# Fitting a nanobody to the helical face of a bacterial transcriptional regulator

A surface that mixes charged and nonpolar side chains makes conflicting demands. Covering hydrocarbon is generally favourable, but covering a charge strips away water whose hydrogen bonds must be replaced. A largely helical site on a bacterial transcriptional regulator posed this problem.

Target sequence: MAEVLSALADPTRRRILDALAAHGEATATVLATELPVSRQAIVKHLGVLDQAGLVAGHRAGREARYRVIPERLGITARWMDRLAADWDTRLSVIKQLAEDPAADTPPAESRASEQPKAP

Starting nanobody: QVQLQESGGGLVQPGGSLRLSCAASGFISFFSMMSWVRQAPGEGREWVSVISFFGSLTYYVDSVKGRFTIARDNVKNTLYLLMDSLKSDDTAVYYCAKTRGFRATGDAAYWGQGTQVTVSS

All structures and binding changes described here were computed, not measured. Numbering is sequential along each chain.

At the start, the binder's CDR2 loop surrounded target D18, hydrogen bonding to it through S52, S56 and the backbone of residues 53–56. In CDR1, F30 and F31 covered a patch around target L73, while M33 met target A21 and A22. F102 in CDR3 also touched target A22. This design was the first lead.

## 1. S52N+S56W

The S52N+S56W variant was predicted to engage the target far less strongly than the current lead. Both CDR2 serines had hydrogen bonded to target D18, and the variant could not be placed reliably. A longer amide and a bulky indole may have crowded the carboxylate.

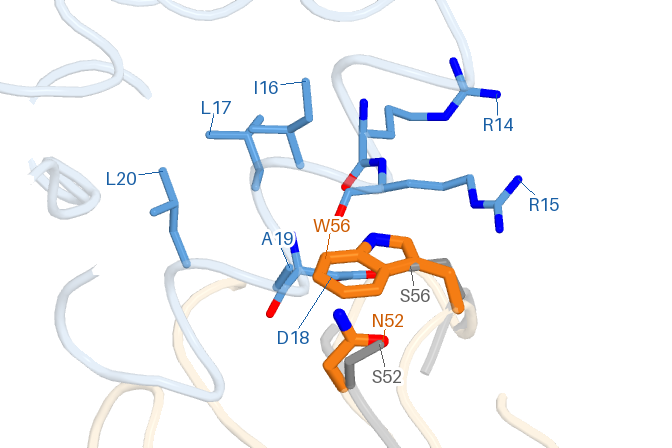
Binder S52N+S56W near target R14, R15 and D18, with old side chains gray, new ones orange and target residues blue. Throughout, dashed lines are the polar contacts of just the one model drawn; some don't hold up in repeat predictions, and the text doesn't count them.

## 2. S56R+L57R

S56R+L57R underperformed the current lead by a wide computed margin. Binder S56 had hydrogen bonded to target D18 while L57 rested against it. Arginines might seem natural partners for aspartate, yet no dependable pose emerged, perhaps because nearby target R14 and R15 repelled them.

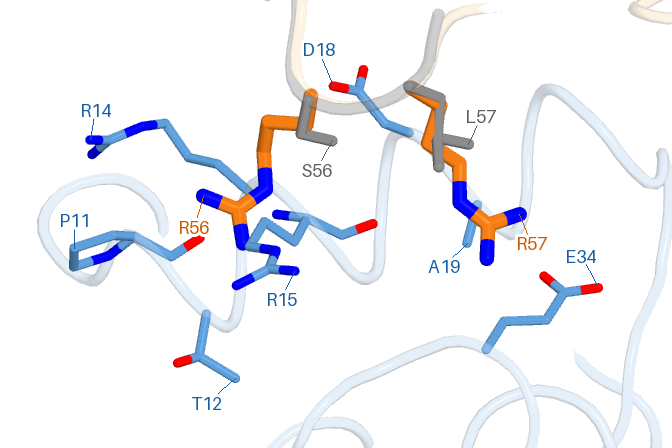
Binder S56R+L57R overlaid on the earlier pose, near target R14, R15 and D18.

## 3. F54D+F102S

After F54D+F102S, predicted affinity was much lower, and the binding geometry was uncertain. Binder F54 had lain against target R14, L17 and D18, and F102 against target A22. The pair removed both rings and put a negative charge near D18; either change could have been costly.

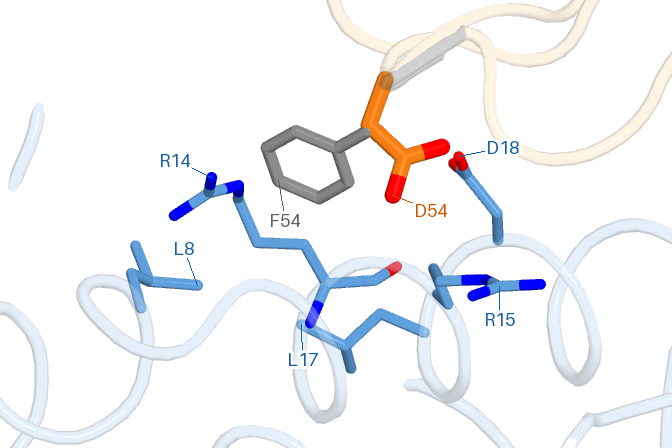
Binder F54D overlaid on the earlier pose, near target R14, L17 and D18.

## 4. F30Y+F53G

Under F30Y+F53G, the modelled interaction was essentially unaffected, and the pair was not kept. In a shifted pose, binder Y30 touched target A77 but lost L73 and G74. Binder G53 retained the backbone hydrogen bond to target D18, which requires no side chain.

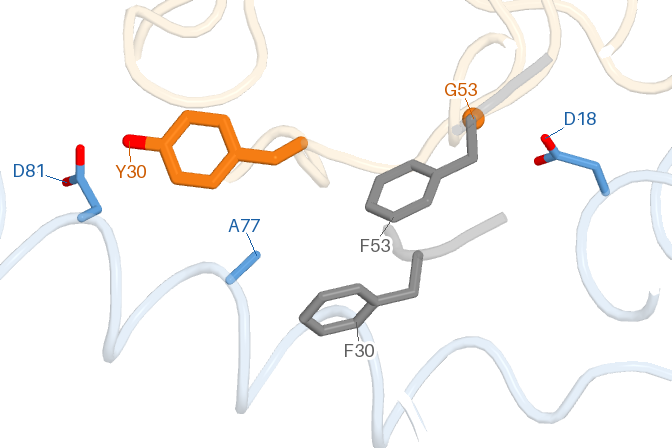
Binder F30Y+F53G in the new pose, with target D18, A77 and D81.

## 5. S52Y+F54K

The S52Y+F54K variant was expected to bind far more weakly than the current lead, and its placement was unresolved. Tyrosine probably could not fit where binder S52 had bonded to target D18, while lysine replaced the ring beside target L17 and R14 with a positive charge.

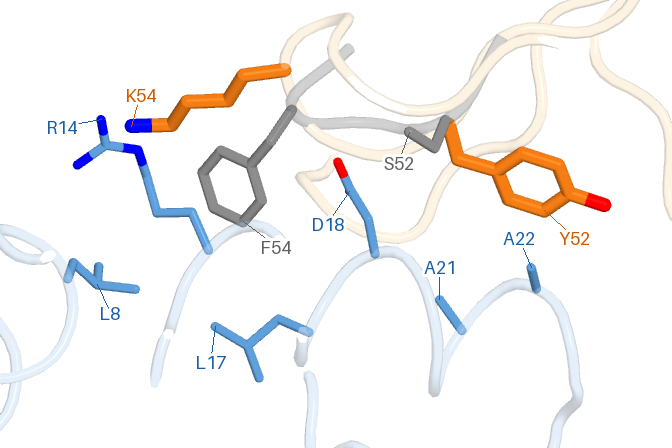
Binder S52Y+F54K overlaid on the earlier pose, near target R14, L17 and D18.

## 6. F53A

F53A fell short of the current lead in the predictions and gave no trustworthy pose. Binder F53 had contacted target D18 through its backbone, which alanine shares. Since glycine had been tolerated here alongside F30Y, the contacts did not explain this loss.

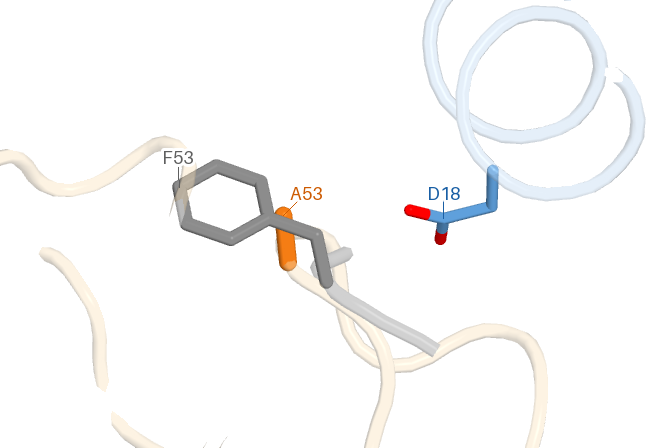
Binder F53A beside target D18.

## 7. F30L+S56T

After F30L+S56T, computed affinity was higher, and this variant became the current lead. Binder L30 still met target L73 and G74, though not A77. Binder T56 preserved the hydrogen bonds to target D18 and added packing against R15 and D18. Threonine keeps serine's hydroxyl while adding a methyl group, a plausible benefit, although neither substitution was tested alone.

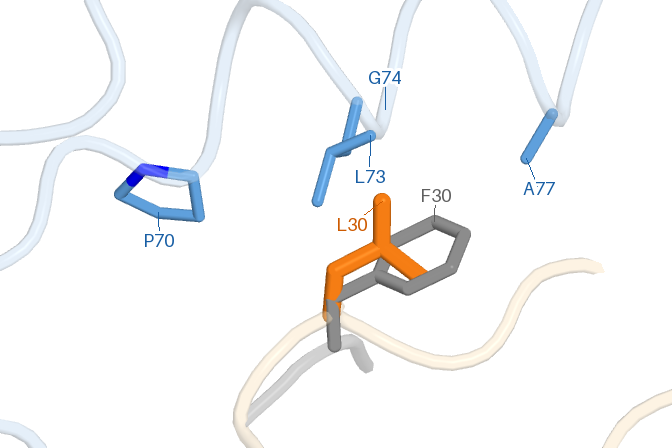
Binder F30L with target P70, L73, G74 and A77.

## 8. G26N+L57Y

Under G26N+L57Y, interaction was predicted to be disfavoured. The pose moved, and binder Y57 only grazed target D18, where leucine had packed. Binder position 26 made no lasting contact either way. The rigid ring may have fitted poorly, or losing glycine may have strained CDR1.

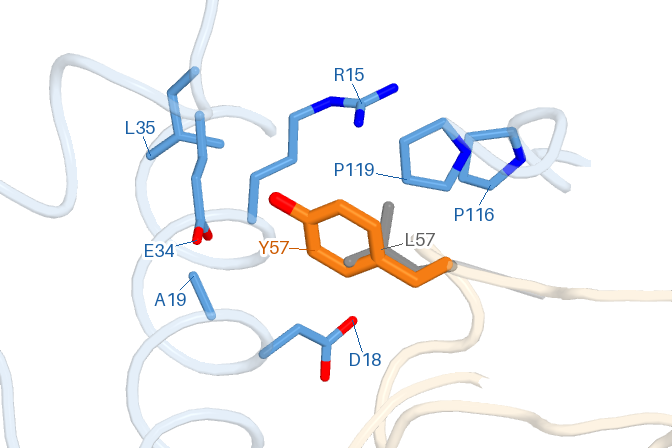
Binder L57Y in the new pose, near target R15, D18 and A19.

## 9. S52N+L57H

The S52N+L57H variant engaged the target far less strongly in the model than the current lead did, with no well-defined arrangement. Both replaced binder residues had contacted target D18. S52N had also featured in variant 1, which cast suspicion on asparagine without isolating its effect.

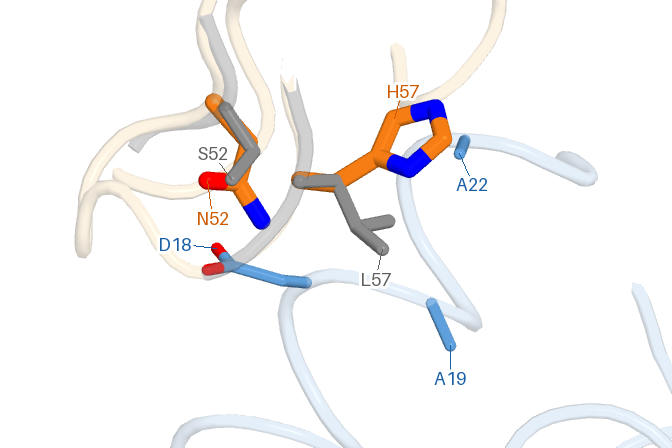
Binder S52N+L57H overlaid on the earlier pose, near target D18, A19 and A22.

## 10. S32L

S32L was predicted to outperform the current lead and was carried forward. Binder S32 had lacked a stable partner, whereas leucine reached the nonpolar target residues A21 and P70.

The pose adjusted, bringing binder F53 and F54 onto target L73 and framework V75 against target D81. Meanwhile, binder L30 left target L73 and G74, and binder F31 left target L17. The gain belonged to this one substitution, probably through both its own hydrophobic packing and the rearrangement around it.

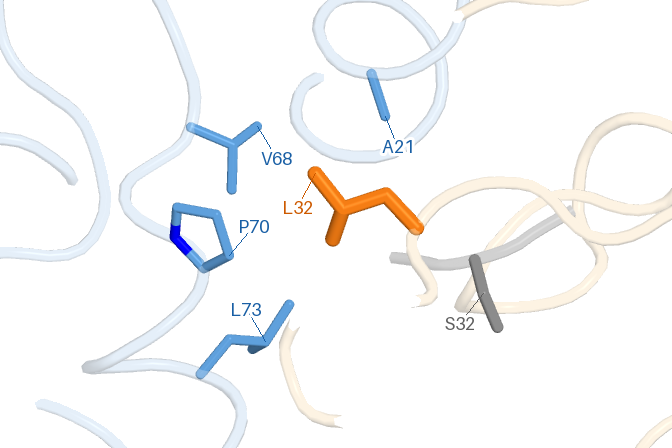
Binder S32L with target A21, V68, P70 and L73.

## 11. L32V

After L32V, modelled affinity was much lower. Binder V32 held no persistent contact, and the recently gained packing by F53, F54 and V75 disappeared. Binder L30 returned to target L73, and F31 to target V68 and P70, without compensating. Valine is hydrophobic but shorter than leucine, so reach apparently mattered.

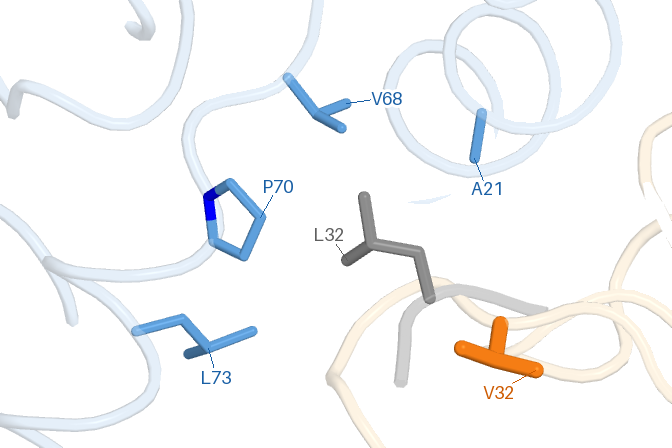
Binder L32V with target A21, V68, P70 and L73.

## 12. L32D+F53L

Under L32D+F53L, binding was computed to be strongly disfavoured, and the nanobody adopted a different pose. Binder D32 lost the contacts with target A21 and P70, while binder L53 merely brushed target D18. A carboxylate was probably ill suited to that nonpolar patch, though F53L may have contributed.

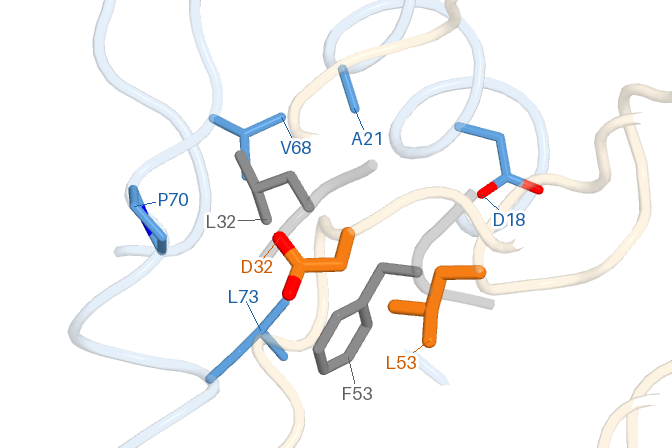
Binder L32D+F53L with target D18, A21, P70 and L73.

## 13. F54N

The F54N variant was predicted to hold the target far more weakly than the current lead, and no convincing pose was found. Binder F54 had spanned target L8, R14, L17, D18 and L73. Asparagine could in principle keep the backbone hydrogen bond to D18, so this single substitution pointed to the importance of the large nonpolar ring.

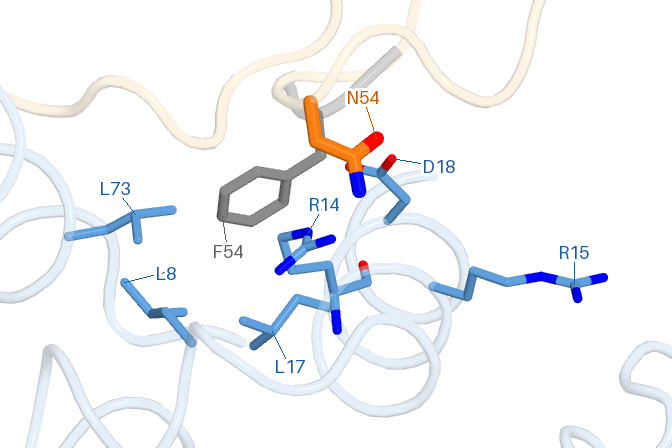
Binder F54N overlaid on the earlier pose, among target L8, R14, L17, D18 and L73.

## 14. S29G+T105D

S29G+T105D roughly matched the current lead in predicted binding and was not adopted. Binder S29 had rested on target P70; after a shift in pose, glycine only skimmed P70 and G74. Binder position 105 had no regular partner before or after. Neither side chain appeared critical.

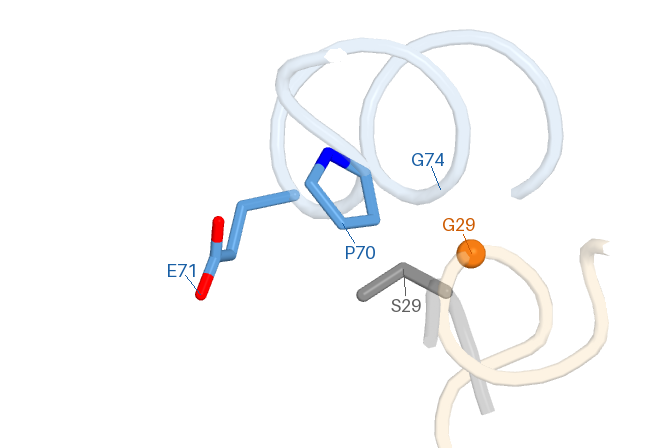
Binder S29G near target P70, E71 and G74.

## 15. L30D+S52R

After L30D+S52R, expected affinity was far lower, and the complex could not be modelled with confidence. Binder L30 had no consistent contact in the current lead, whereas S52 bonded to target D18. Arginine's length was therefore the likelier problem, despite its complementary charge, although L30D could not be excluded.

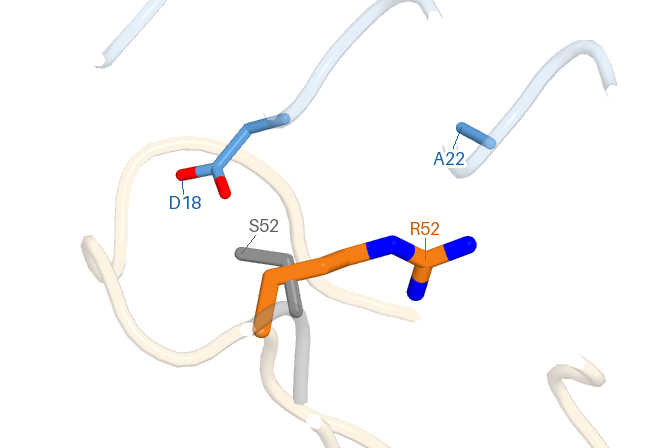
Binder S52R with target D18 and A22.

## 16. F53L+R103S

Under F53L+R103S, the modelled interaction was disfavoured. Binder L53 kept both the backbone bond to target D18 and the packing against L73, but the pose shifted and binder F54 lost target L73. Binder position 103 made no sustained contact in either form. The F53 ring may have helped position its neighbour, though an indirect effect of R103S remained possible.

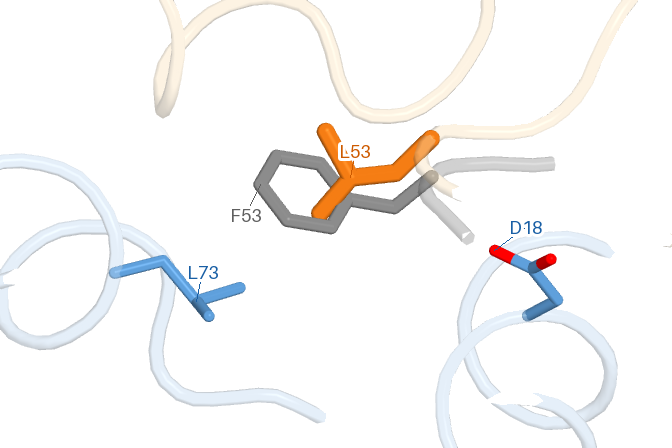
Binder F53L with target D18 and L73.

## 17. S52K+G55Y

The S52K+G55Y variant was computed to engage the target far less strongly than the current lead. The nanobody sat differently, with K52 forming a salt bridge to target D81 and Y55 lying against target P70. Both positions lost their hydrogen bonds to target D18, suggesting that the enlarged loop no longer fitted around it.

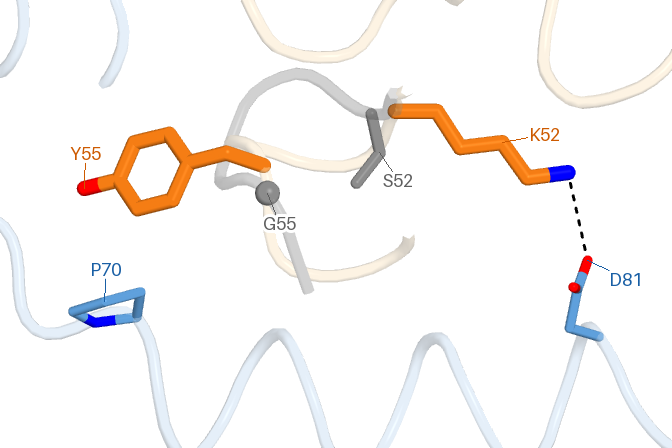
Binder S52K+G55Y in the new pose, with target P70 and D81.

## 18. F31P+S52T

F31P+S52T outperformed the current lead in the predictions and replaced it. Binder T52 retained serine's hydrogen bond and packing with target D18. Neither F31 nor P31 of the binder made a steady contact, but the pose shifted and L30 regained target G74. Proline may have stiffened CDR1, or threonine may have steadied the hydroxyl; their contributions were not separated.

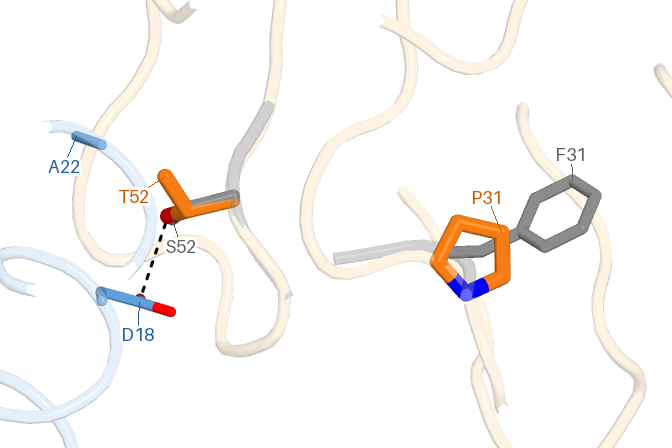
Binder F31P+S52T in the new pose, with target D18 and A22.

## What this target wants from a binder

The best design carried F30L+F31P+S32L+S52T+S56T. It was predicted to bind far better than the starting nanobody, with a confidently modelled interface.

Final sequence: QVQLQESGGGLVQPGGSLRLSCAASGFISLPLMMSWVRQAPGEGREWVSVITFFGTLTYYVDSVKGRFTIARDNVKNTLYLLMDSLKSDDTAVYYCAKTRGFRATGDAAYWGQGTQVTVSS

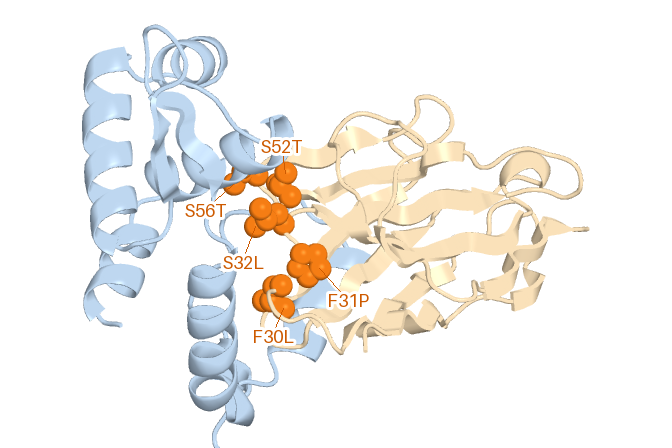
The final complex, with the target pale blue, the binder pale orange and side chains that differ from the start as orange spheres.

The predictions favoured a compact CDR2 around target D18, with small hydroxyl side chains at binder positions 52 and 56, both threonine in the best design, and backbone hydrogen bonds from residues 53–56. Binder G55 and L57 were retained, and every variant that put a bulky or positively charged residue at 52, 55 or 56 fared far worse, although each carried a second substitution.

Beside this polar centre, the predictions favoured hydrophobic side chains with enough reach: leucine at binder position 32 against target A21, V68 and P70, phenylalanine at 54 against target L8, L17 and L73, and probably phenylalanine at 53. Binder M33 and F102 covered target A22, though neither was tested alone, while positions 29–31 were more accommodating. The changes to avoid were shortening or charging position 32, making position 54 polar, and crowding the loop around target D18, even with an opposite charge.